Mutating an antibody Fv against FAD assembly factor SdhE

The target was FAD assembly factor SdhE from an unclassified Sandarakinorhabdus.

Target sequence: MSHDHRLRRLNFRAWHRGTKEADLLIGGFATRYAAGWNDAELRWFEAILDEQDVDVMGWAFGTIAVPPAFQGPLMDDLKKLDYVAVAMR

Starting Fv, with heavy chain (HC) and light chain (LC) each numbered sequentially: VH: EVQLVESGGGLVQPGGSLRLSCAASGFTFSSSYMHWVRQAPGKGLEWVSAIIKKGDGTYYADSVKGRFTISRDNSKNTLYLQMNSLRAEDTAVYYCARLSGDDDDDIIGMDVWGQGTLVTVSS VL: DIQMTQSPSSLSASVGDRVTITCQASQDLYGLLNWYQQKPGKAPKLLIYDIDELHTGVPSRFSGSGSGTDFTFTISSLQPEDIATYYCQQVLRTPYTFGQGTKVEIK

Predicted starting complex, target first:
């Protein structure tokens, strides 16, 4: 699977979580950051997409402790939430 | 063999209701994202609504939000659109469409469409 | 919402002519741009997905190109059976906005 095909599928999955709130957070995050990701970062986010949206959103808002497997700079970016306001436009 | 067939269109007065159905065959319906797209006479295509595979996530165009309800019955391979509080501007041919895009090999596009069903809302 | 601006609204060309239709998105689509053909009285038919990938059974005279927000659909040698209206569509996120369409006719 080419890098471009992987990004297109990833963006589709990110925007189709089933609720407006999860779509904006997860989709908005992908829209803001995913074009610049290397393979390890892509694998991290693909693993995020396999998690329950309530957990991912709780990690981003700081109401649920982040599992060690997901800690790192991309989780720090997810917690910024500044991409949500841009996605709403 | 892959097929979508809409039904339930007709003539209705403003404020009335109609329920559209879309029968699917020849593919795994429960694995597909399903959509309604409409086309007013002489006009372009307008996306109306979408529903995720399980049926518990729904999306609507602003023009129909609060009036239309999309649903699906995966045991019957059928997609529905309940249209309430119909207005003259809802007059259109309504198409159901499959959008694939969940699998690595899937096309992210509306690759299967029904023939359409006409809804006419006139006073 | 993502706006899609398609041009021209209509065109008329001779058999064998090269036809070009453009589509502009109000923001980057990350390659999630499709083209459809709709013949009079028929449902739309997917021609091109992912900007430039031909759907199964689509003749090679059809092609797509572009990136980011600017996209082009081309018919390299117009045939009589290509009389139709053509639509671009973004599928990045809902509402899955279509361009307004381009009606193609033969002189």
């Amino acid at each position: 699977m080419s890098h471009d095909h992987r990004l297109r599928r990833l963006n589709f999955r990110a925007w189709h979580r089933g609720t407006k709130e999860a779509d904006l957070l997860i989709g908005g995050f992908a829209t803001r950051y995913a074009a610049g990701w290397n393979d390890a970062e892509l694998r991290w986010f693909e693993a995020i997409l396999d998690e329950q949206d309530v957990d991912v959103m709780g990690w981003a808002f700081g109401t649920i402790a982040v599992p060690p497997a997901f800690q790192g700079p991309l989780m720090d970016d997810l917690k910024k939430l500044d991409y949500v306001a841009v996605a709403m436009r | 063999e892959v097929q979508l067939v809409e039904s339930g269109g007709g003539l209705v007065q403003p404020g009335g209701s109609l329920r559209l159905s879309c029968a699917a065959s020849g593919f795994t319906f429960s694995s597909s994202y399903m959509h309604w797209v409409r086309q007013a006479p002489g006009k372009g295509l307008e996306w109306v609504s979408a529903i995720i595979k399980k049926g518990d996530g729904t999306y609507y165009a602003d023009s129909v939000k609060g009036r239309f309800t999309i649903s699906r019955d995966n045991s019957k391979n059928t997609l529905y659109l309940q249209m309430n509080s119909l207005r003259a501007e809802d007059t259109a041919v309504y198409y159901c469409a499959r959008l694939s895009g969940d699998d690595d090999d899937d096309i992210i596009g509306m690759d299967v469409w029904g023939q359409g069903t006409l809804v006419t809302v006139s006073s | 919402d993502i706006q899609m601006t398609q041009s021209p609204s209509s065109l008329s060309a001779s058999v064998g002519d090269r036809v070009t239709i453009t589509c502009q998105a109000s923001q980057d689509l990350y390659g999630l741009l499709n083209w459809y053909q709709q013949k009079p009285g028929k449902a739309p038919k997917l021609l091109i997905y992912d900007i430039d990938e031909l759907h199964t059974g689509v003749p090679s005279r059809f092609s797509g190109s572009g990136s980011g927000t600017d996209f082009t659909f081309t018919i390299s040698s117009l045939q009589p059976e290509d009389i139709a209206t053509y639509y671009c569509q973004q599928v990045l996120r809902t509402p899955y906005t279509f361009g307004q369409g381009t009606k193609v006719e033969i002189k």

All structures and effects described here were computed rather than measured, and real binding may differ.

The first mutant combined LC Tyr30Ser and LC Gly31Ala, and was predicted to be binding-neutral. In CDR-L1, LC Tyr30 had lain against target Asn11 and Thr31 and hydrogen-bonded to the Thr31 backbone. The short serine reached only Asn11, while the alanine added contact with target Arg8. Gains and losses may have cancelled. The starting design remained the parent, the best design so far and the basis for the next mutant.

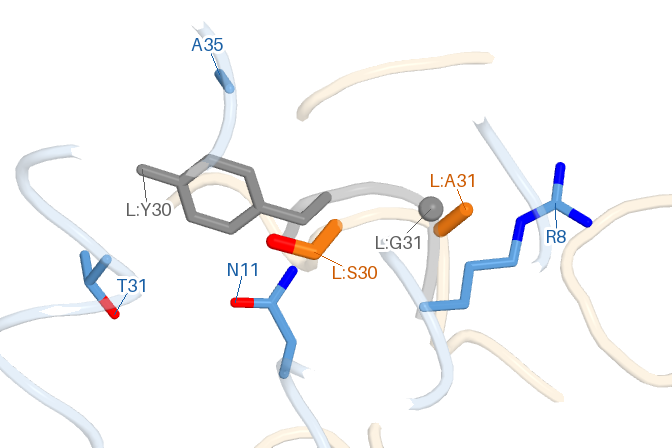
LC Tyr30Ser and LC Gly31Ala near target Arg8, Asn11 and Thr31, with old side chains gray, new ones orange and target residues blue. The close-ups each come from a single predicted structure, whose polar contacts are dashed; the description keeps to bonds found in a majority of the models.

With HC Tyr59Phe and HC Leu99Glu, predicted engagement with the target faded. HC Tyr59, in CDR-H2, had hydrogen-bonded to target Asp23 and the Gly18 backbone, and HC Leu99, in CDR-H3, had rested on target Phe12. The mutant could not be placed reliably and was dropped. Removing the hydroxyl or putting a charge beside an aromatic ring could each have been costly.

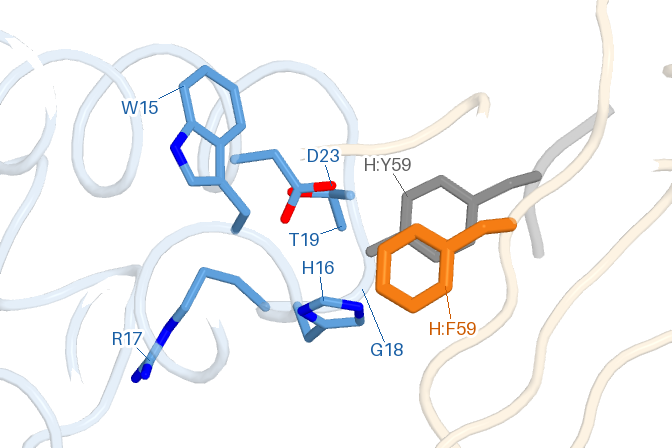
HC Tyr59Phe with target Gly18, Asp23 and nearby residues.

Following HC Ile108Phe and LC Tyr30Asn, the modelled complex showed essentially unchanged binding. The larger ring in CDR-H3 kept the isoleucine's contact with target Phe12 and also reached Arg9. The asparagine touched target Asn11 but lost Thr31, so one mutation may have offset the other. The parent stayed.

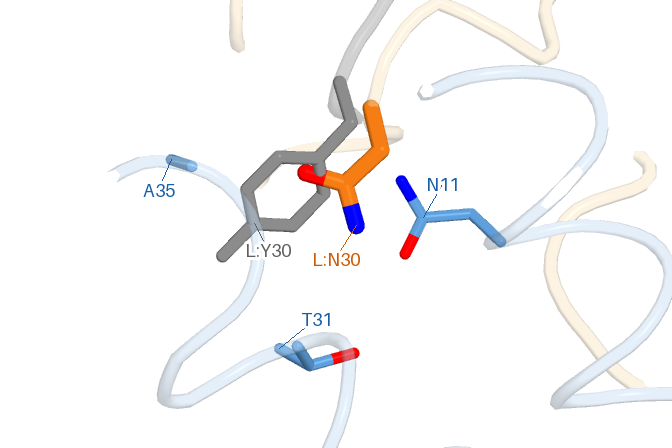
LC Tyr30Asn with target Asn11 and Thr31.

For this binder, HC Gly57Pro hindered predicted binding and was rejected. The CDR-H2 glycine had only grazed target Gly18, and the mutant gave no trustworthy docking position. Glycine allows backbone angles that proline forbids, so the loop carrying HC Tyr59 may have been distorted.

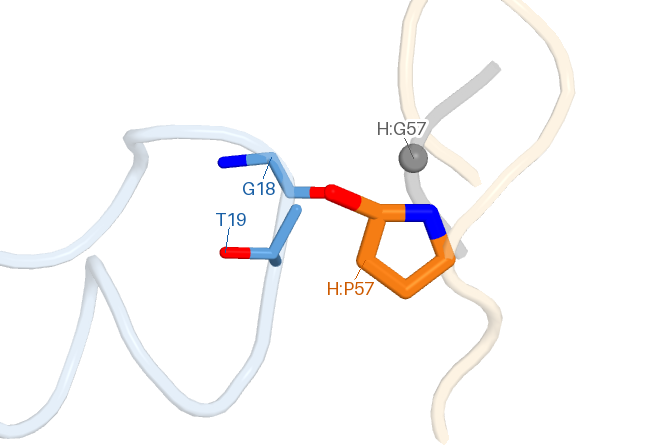
HC Gly57Pro with target Gly18 and Thr19.

In the mutant carrying HC Ile108Phe and LC Asp50Thr, predicted engagement intensified greatly. The phenylalanine again spanned target Arg9 and Phe12, where a broad ring could plausibly cover more helix surface than isoleucine. In CDR-L2, the salt bridge from LC Asp50 to target Arg8 gave way to a hydrogen bond from the threonine backbone, and LC Asp52 took over the charge pairing. LC Leu32 also gained contact with target Asn11 and Phe12, although LC Tyr30 lost its hydrogen bond. Neither mutation could be credited alone, and both entered the new parent.

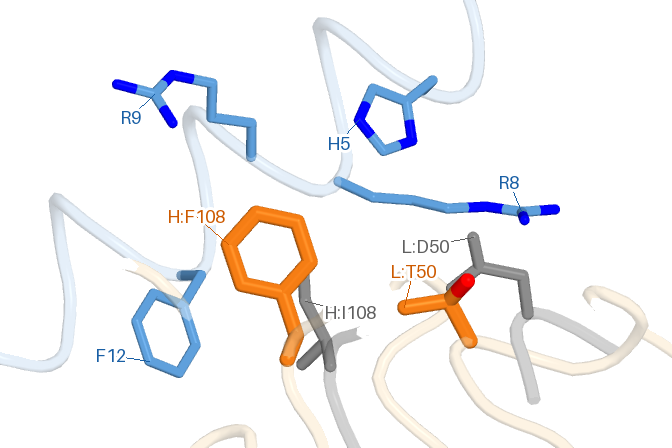
HC Ile108Phe and LC Asp50Thr with target Arg8, Arg9 and Phe12.

After HC Tyr59Glu and LC Tyr30Arg, the complex showed severely impaired binding in the model. The glutamate touched target Lys20 but lost the tyrosine's hydrogen bonds and brought a negative charge close to target Asp23. HC Tyr33 also came away from target Phe12. Since the arginine kept the contacts with target Asn11 and Thr31 and added a hydrogen bond, the glutamate was the likelier cause. The pair was discarded.

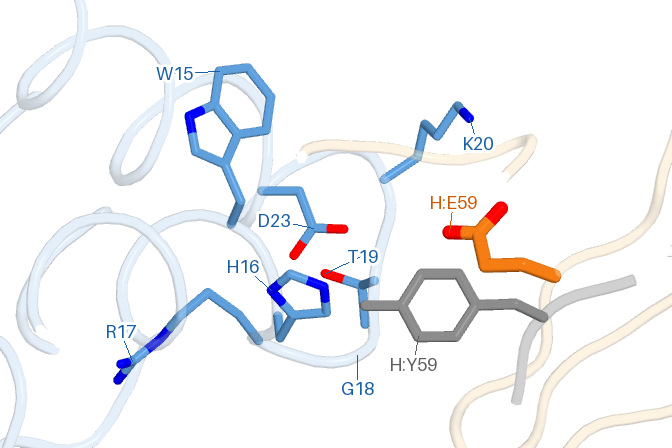
HC Tyr59Glu with target Gly18, Lys20 and Asp23.

Together, LC Tyr30Val and LC Thr50Asp were predicted to hinder binding. The restored aspartate paired with target Arg8 again, but LC Asp52 lost its own salt bridge there. The valine reached target Asn11 but not Thr31, LC Leu32 left Asn11, and the LC Val91 backbone lost a hydrogen bond to target His16. The regained bridge apparently did not cover these losses, and the parent stood.

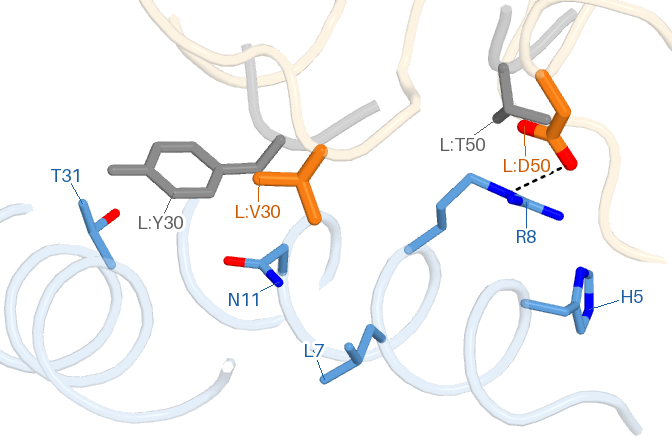
LC Tyr30Val and LC Thr50Asp with target Arg8, Asn11 and Thr31.

For the HC Gly57Tyr and LC Asp52Tyr mutant, computed engagement faded sharply. No dependable complex emerged, and it was set aside. One mutation put a bulky ring where glycine had skimmed target Gly18, and the other removed the acid paired with target Arg8. Crowding, lost charge pairing or both could have been responsible.

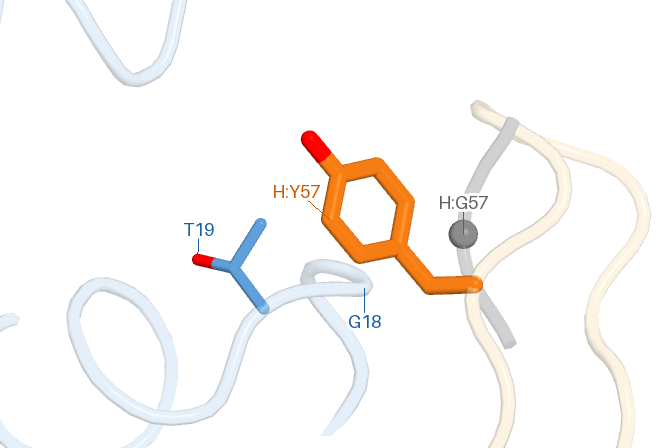
HC Gly57Tyr with target Gly18 and Thr19.

Following HC Tyr59Asp and LC Arg93Ser, predicted binding was greatly impaired. The aspartate formed a salt bridge with target Lys20, and LC Thr94 gained hydrogen bonds to that lysine, but the tyrosine's hold on target Gly18 and Asp23 was gone. HC Tyr33 again left target Phe12. In CDR-L3, the serine still touched target Trp15 but lacked the arginine's hydrogen bond to the target Ala87 backbone. A new salt bridge was thus no guarantee of a better design, and neither mutation was kept.

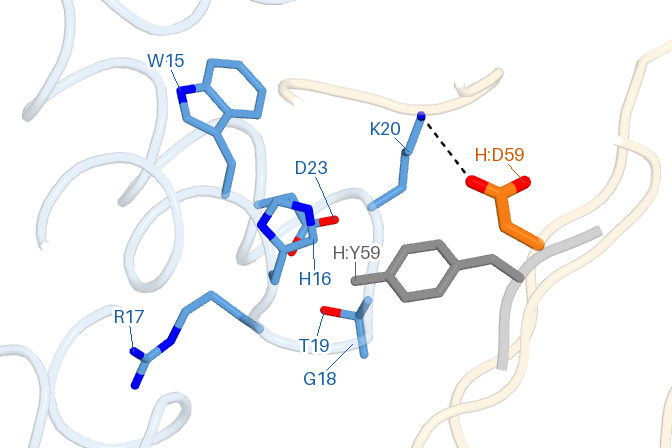
HC Tyr59Asp with target Gly18, Lys20 and Asp23.

HC Asp106Trp with LC Ile51Tyr strongly hindered modelled binding. The CDR-H3 aspartate had formed a salt bridge with target Arg9, while the CDR-L2 isoleucine had only brushed target Arg8. The mutant's position was too uncertain to read new contacts, but lost charge and added bulk were both plausible causes. The parent was retained.

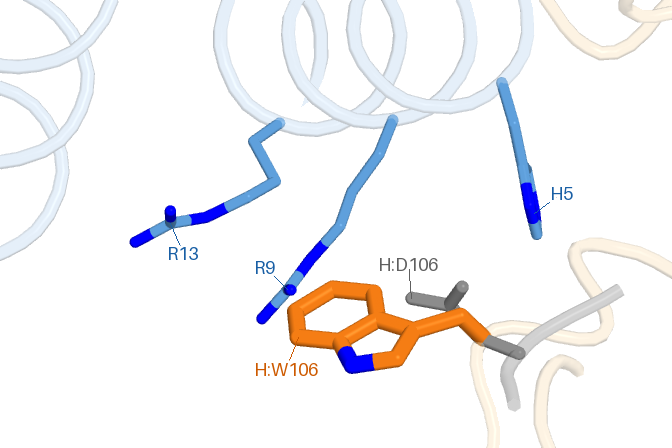
HC Asp106Trp with target His5, Arg9 and Arg13.

The LC Leu32Phe mutant's predicted engagement fell steeply. This CDR-L1 leucine had nestled among target Arg8, Asn11 and Phe12, and with phenylalanine the model found no convincing arrangement. As both side chains are hydrophobic, the fault probably lay in size or shape, with a rigid ring too large for the space. Leucine stayed.

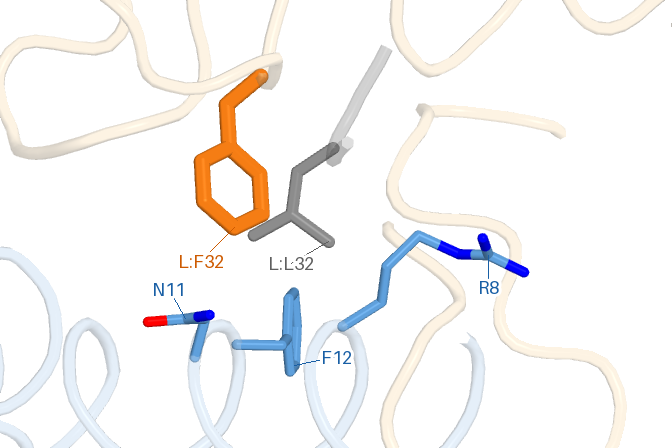
LC Leu32Phe with target Arg8, Asn11 and Phe12.

Following LC Val91Ser, the complex showed improved binding in the prediction. The valine's backbone in CDR-L3 had hydrogen-bonded to target His16, whereas the serine lay only at the fringe of Phe12 and His16. LC Tyr30 recovered its hydrogen bond to the target Thr31 backbone, and LC Asp52 lost its bridge to target Arg8. These contacts did not clearly explain the gain, though a smaller side chain may have let neighboring loops settle. This mutant became the parent.

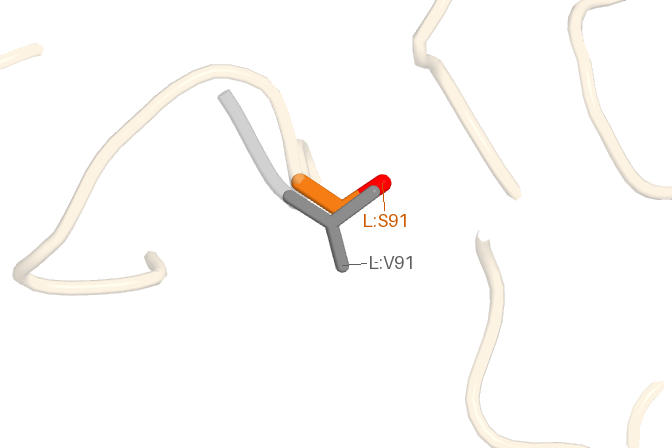
LC Val91Ser, with no target residue close enough to be drawn.

For this parent, HC Phe108Asn and LC Tyr30His together hindered predicted binding. The phenylalanine had by now covered target Arg8, Arg9 and Phe12, and the small polar asparagine made only glancing contact. The histidine kept target Asn11 but not Thr31, and LC Tyr96 no longer lay against target His16. Loss of the broad hydrophobic surface probably contributed. The mutant was dropped.

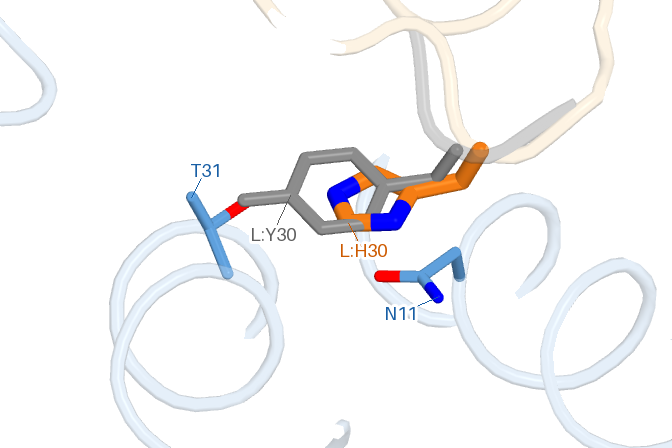
LC Tyr30His with target Asn11 and Thr31.

With LC Tyr30Asn and LC Arg93Tyr, expected engagement faded markedly. Contacts with target Asn11 and Trp15 survived, but the hydrogen bonds to the target backbone at Thr31 and Ala87 did not. LC Tyr30Asn had appeared earlier in a neutral pair, which cast suspicion on the loss of LC Arg93 without proving it. The parent was unchanged.

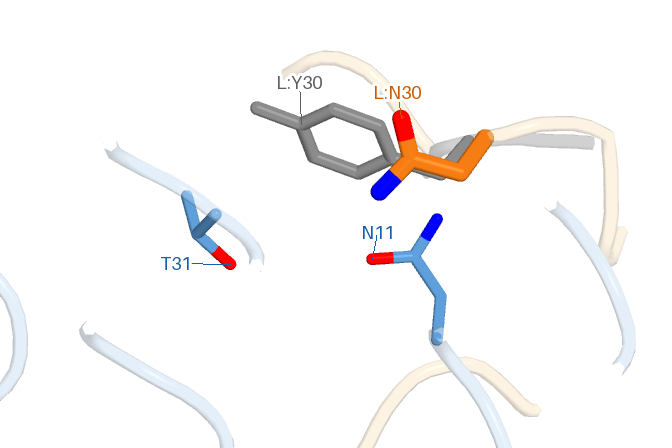
LC Tyr30Asn with target Asn11 and Thr31.

After LC Tyr30Leu and LC Thr50Asp, the modelled complex showed improved binding. The leucine rested on target Asn11 and gave up Thr31. The aspartate added a salt bridge to the threonine's simple contact with target Arg8, and the HC Asp103 backbone gained a hydrogen bond to target Arg9. The same reversion had fared worse alongside LC Tyr30Val, when LC Asp52 already paired with Arg8. Here it may have met an unpaired charge, although leucine and LC Ser91 also distinguished the two cases. Both mutations were carried forward.

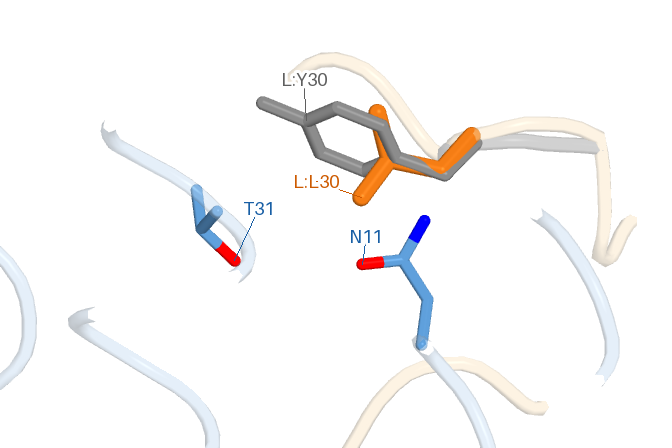
LC Tyr30Leu with target Asn11 and Thr31.

HC Ile52Met with LC Gly31Ala was predicted to be binding-neutral. The longer methionine in CDR-H2 kept the isoleucine's contact with target Gly18 and extended to His16, and the alanine again met target Arg8 more fully than glycine had. The extra contact brought no evident benefit, so the parent stayed.

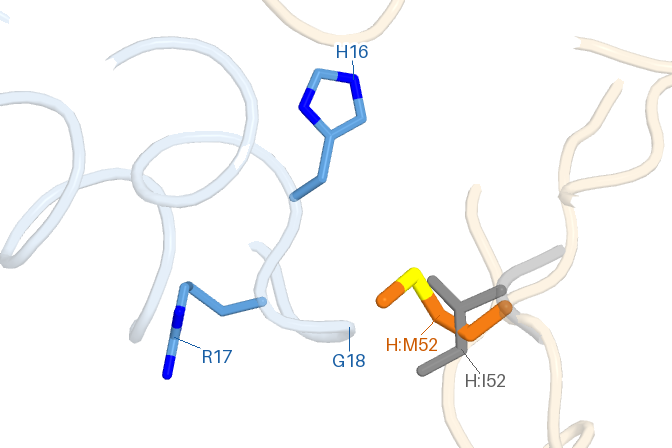
HC Ile52Met with target His16, Arg17 and Gly18.

In the HC Phe108Leu and LC Ser91Gly mutant, predicted engagement faded. The leucine held target Phe12 but fell short of Arg8 and Arg9, and HC Asp102 slipped off Phe12. The glycine, like the serine, scarcely met the target. This suggested that hydrophobicity without the ring's reach was insufficient, though added flexibility from glycine may also have mattered. Neither mutation was adopted.

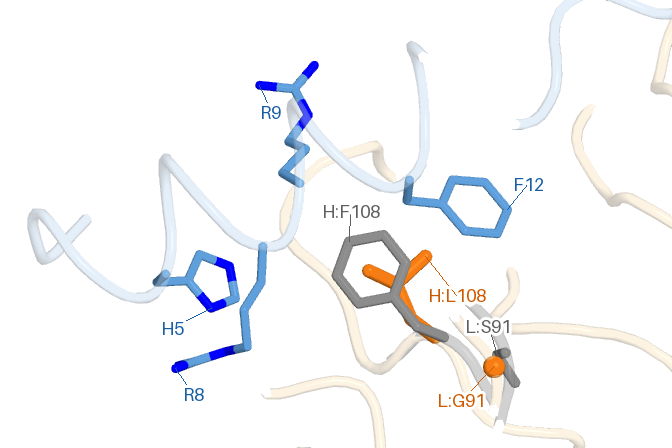
HC Phe108Leu and LC Ser91Gly with target Arg8, Arg9 and Phe12.

Following HC Asp102Gly and HC Asp103Glu, computed binding was about the same. In CDR-H3, the glycine largely gave up the aspartate's contact with target Phe12 and Arg13, and the glutamate lost the backbone hydrogen bond to target Arg9. Meanwhile HC Asp106 gained contact with target His5, and LC Leu32 with target Arg8, perhaps compensating. The parent was kept.

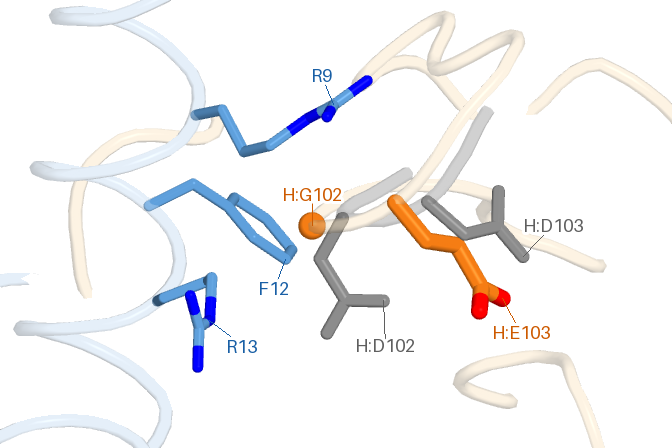
HC Asp102Gly and HC Asp103Glu with target Arg9, Phe12 and Arg13.

That parent was the best design overall, with a confidently modelled interface and predicted binding far better than at the start. It carried HC Ile108Phe, LC Tyr30Leu and LC Val91Ser, while LC position 50 had returned to aspartate.

Final sequence: VH: EVQLVESGGGLVQPGGSLRLSCAASGFTFSSSYMHWVRQAPGKGLEWVSAIIKKGDGTYYADSVKGRFTISRDNSKNTLYLQMNSLRAEDTAVYYCARLSGDDDDDIFGMDVWGQGTLVTVSS VL: DIQMTQSPSSLSASVGDRVTITCQASQDLLGLLNWYQQKPGKAPKLLIYDIDELHTGVPSRFSGSGSGTDFTFTISSLQPEDIATYYCQQSLRTPYTFGQGTKVEIK

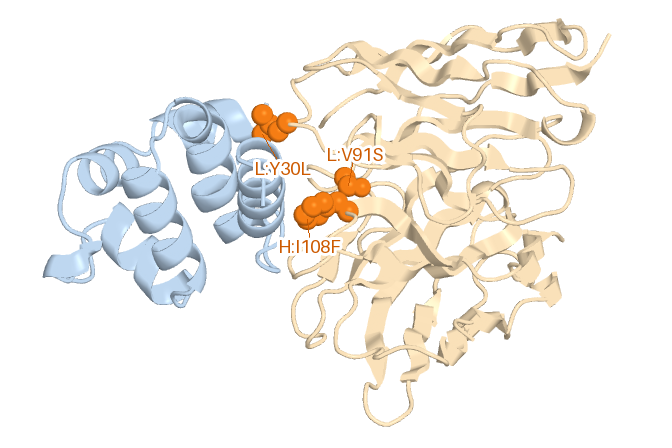
The whole final complex, with the target pale blue, the binder pale orange and side chains that differ from the start as orange spheres.

The predictions favored a binder that covered target Phe12 with hydrophobic side chains: HC Tyr33, HC Leu99, LC Leu32 and a phenylalanine at HC 108 broad enough to reach target Arg8 and Arg9. Those arginines were suited by acidic partners, with LC Asp50 or LC Asp52 at Arg8 and HC Asp106 at Arg9. Further along, the favored design kept HC Tyr59 hydrogen-bonded to target Asp23 and the Arg17 and Gly18 backbone, LC Tyr96 at target His16, and LC Leu92 and LC Arg93 on target Trp15, with the arginine reaching the Ala87 backbone. Serine did better than valine at LC 91, while LC 30 could do with a leucine on target Asn11 and no bond to Thr31.

The clearest things to avoid, each tested alone, were phenylalanine at LC 32 and proline at HC 57. Paired mutants also argued, less directly, against acids at HC 59 near target Asp23, smaller side chains at HC 108, replacing LC Arg93, and trading the acids that faced target Arg8 and Arg9 for bulky aromatics.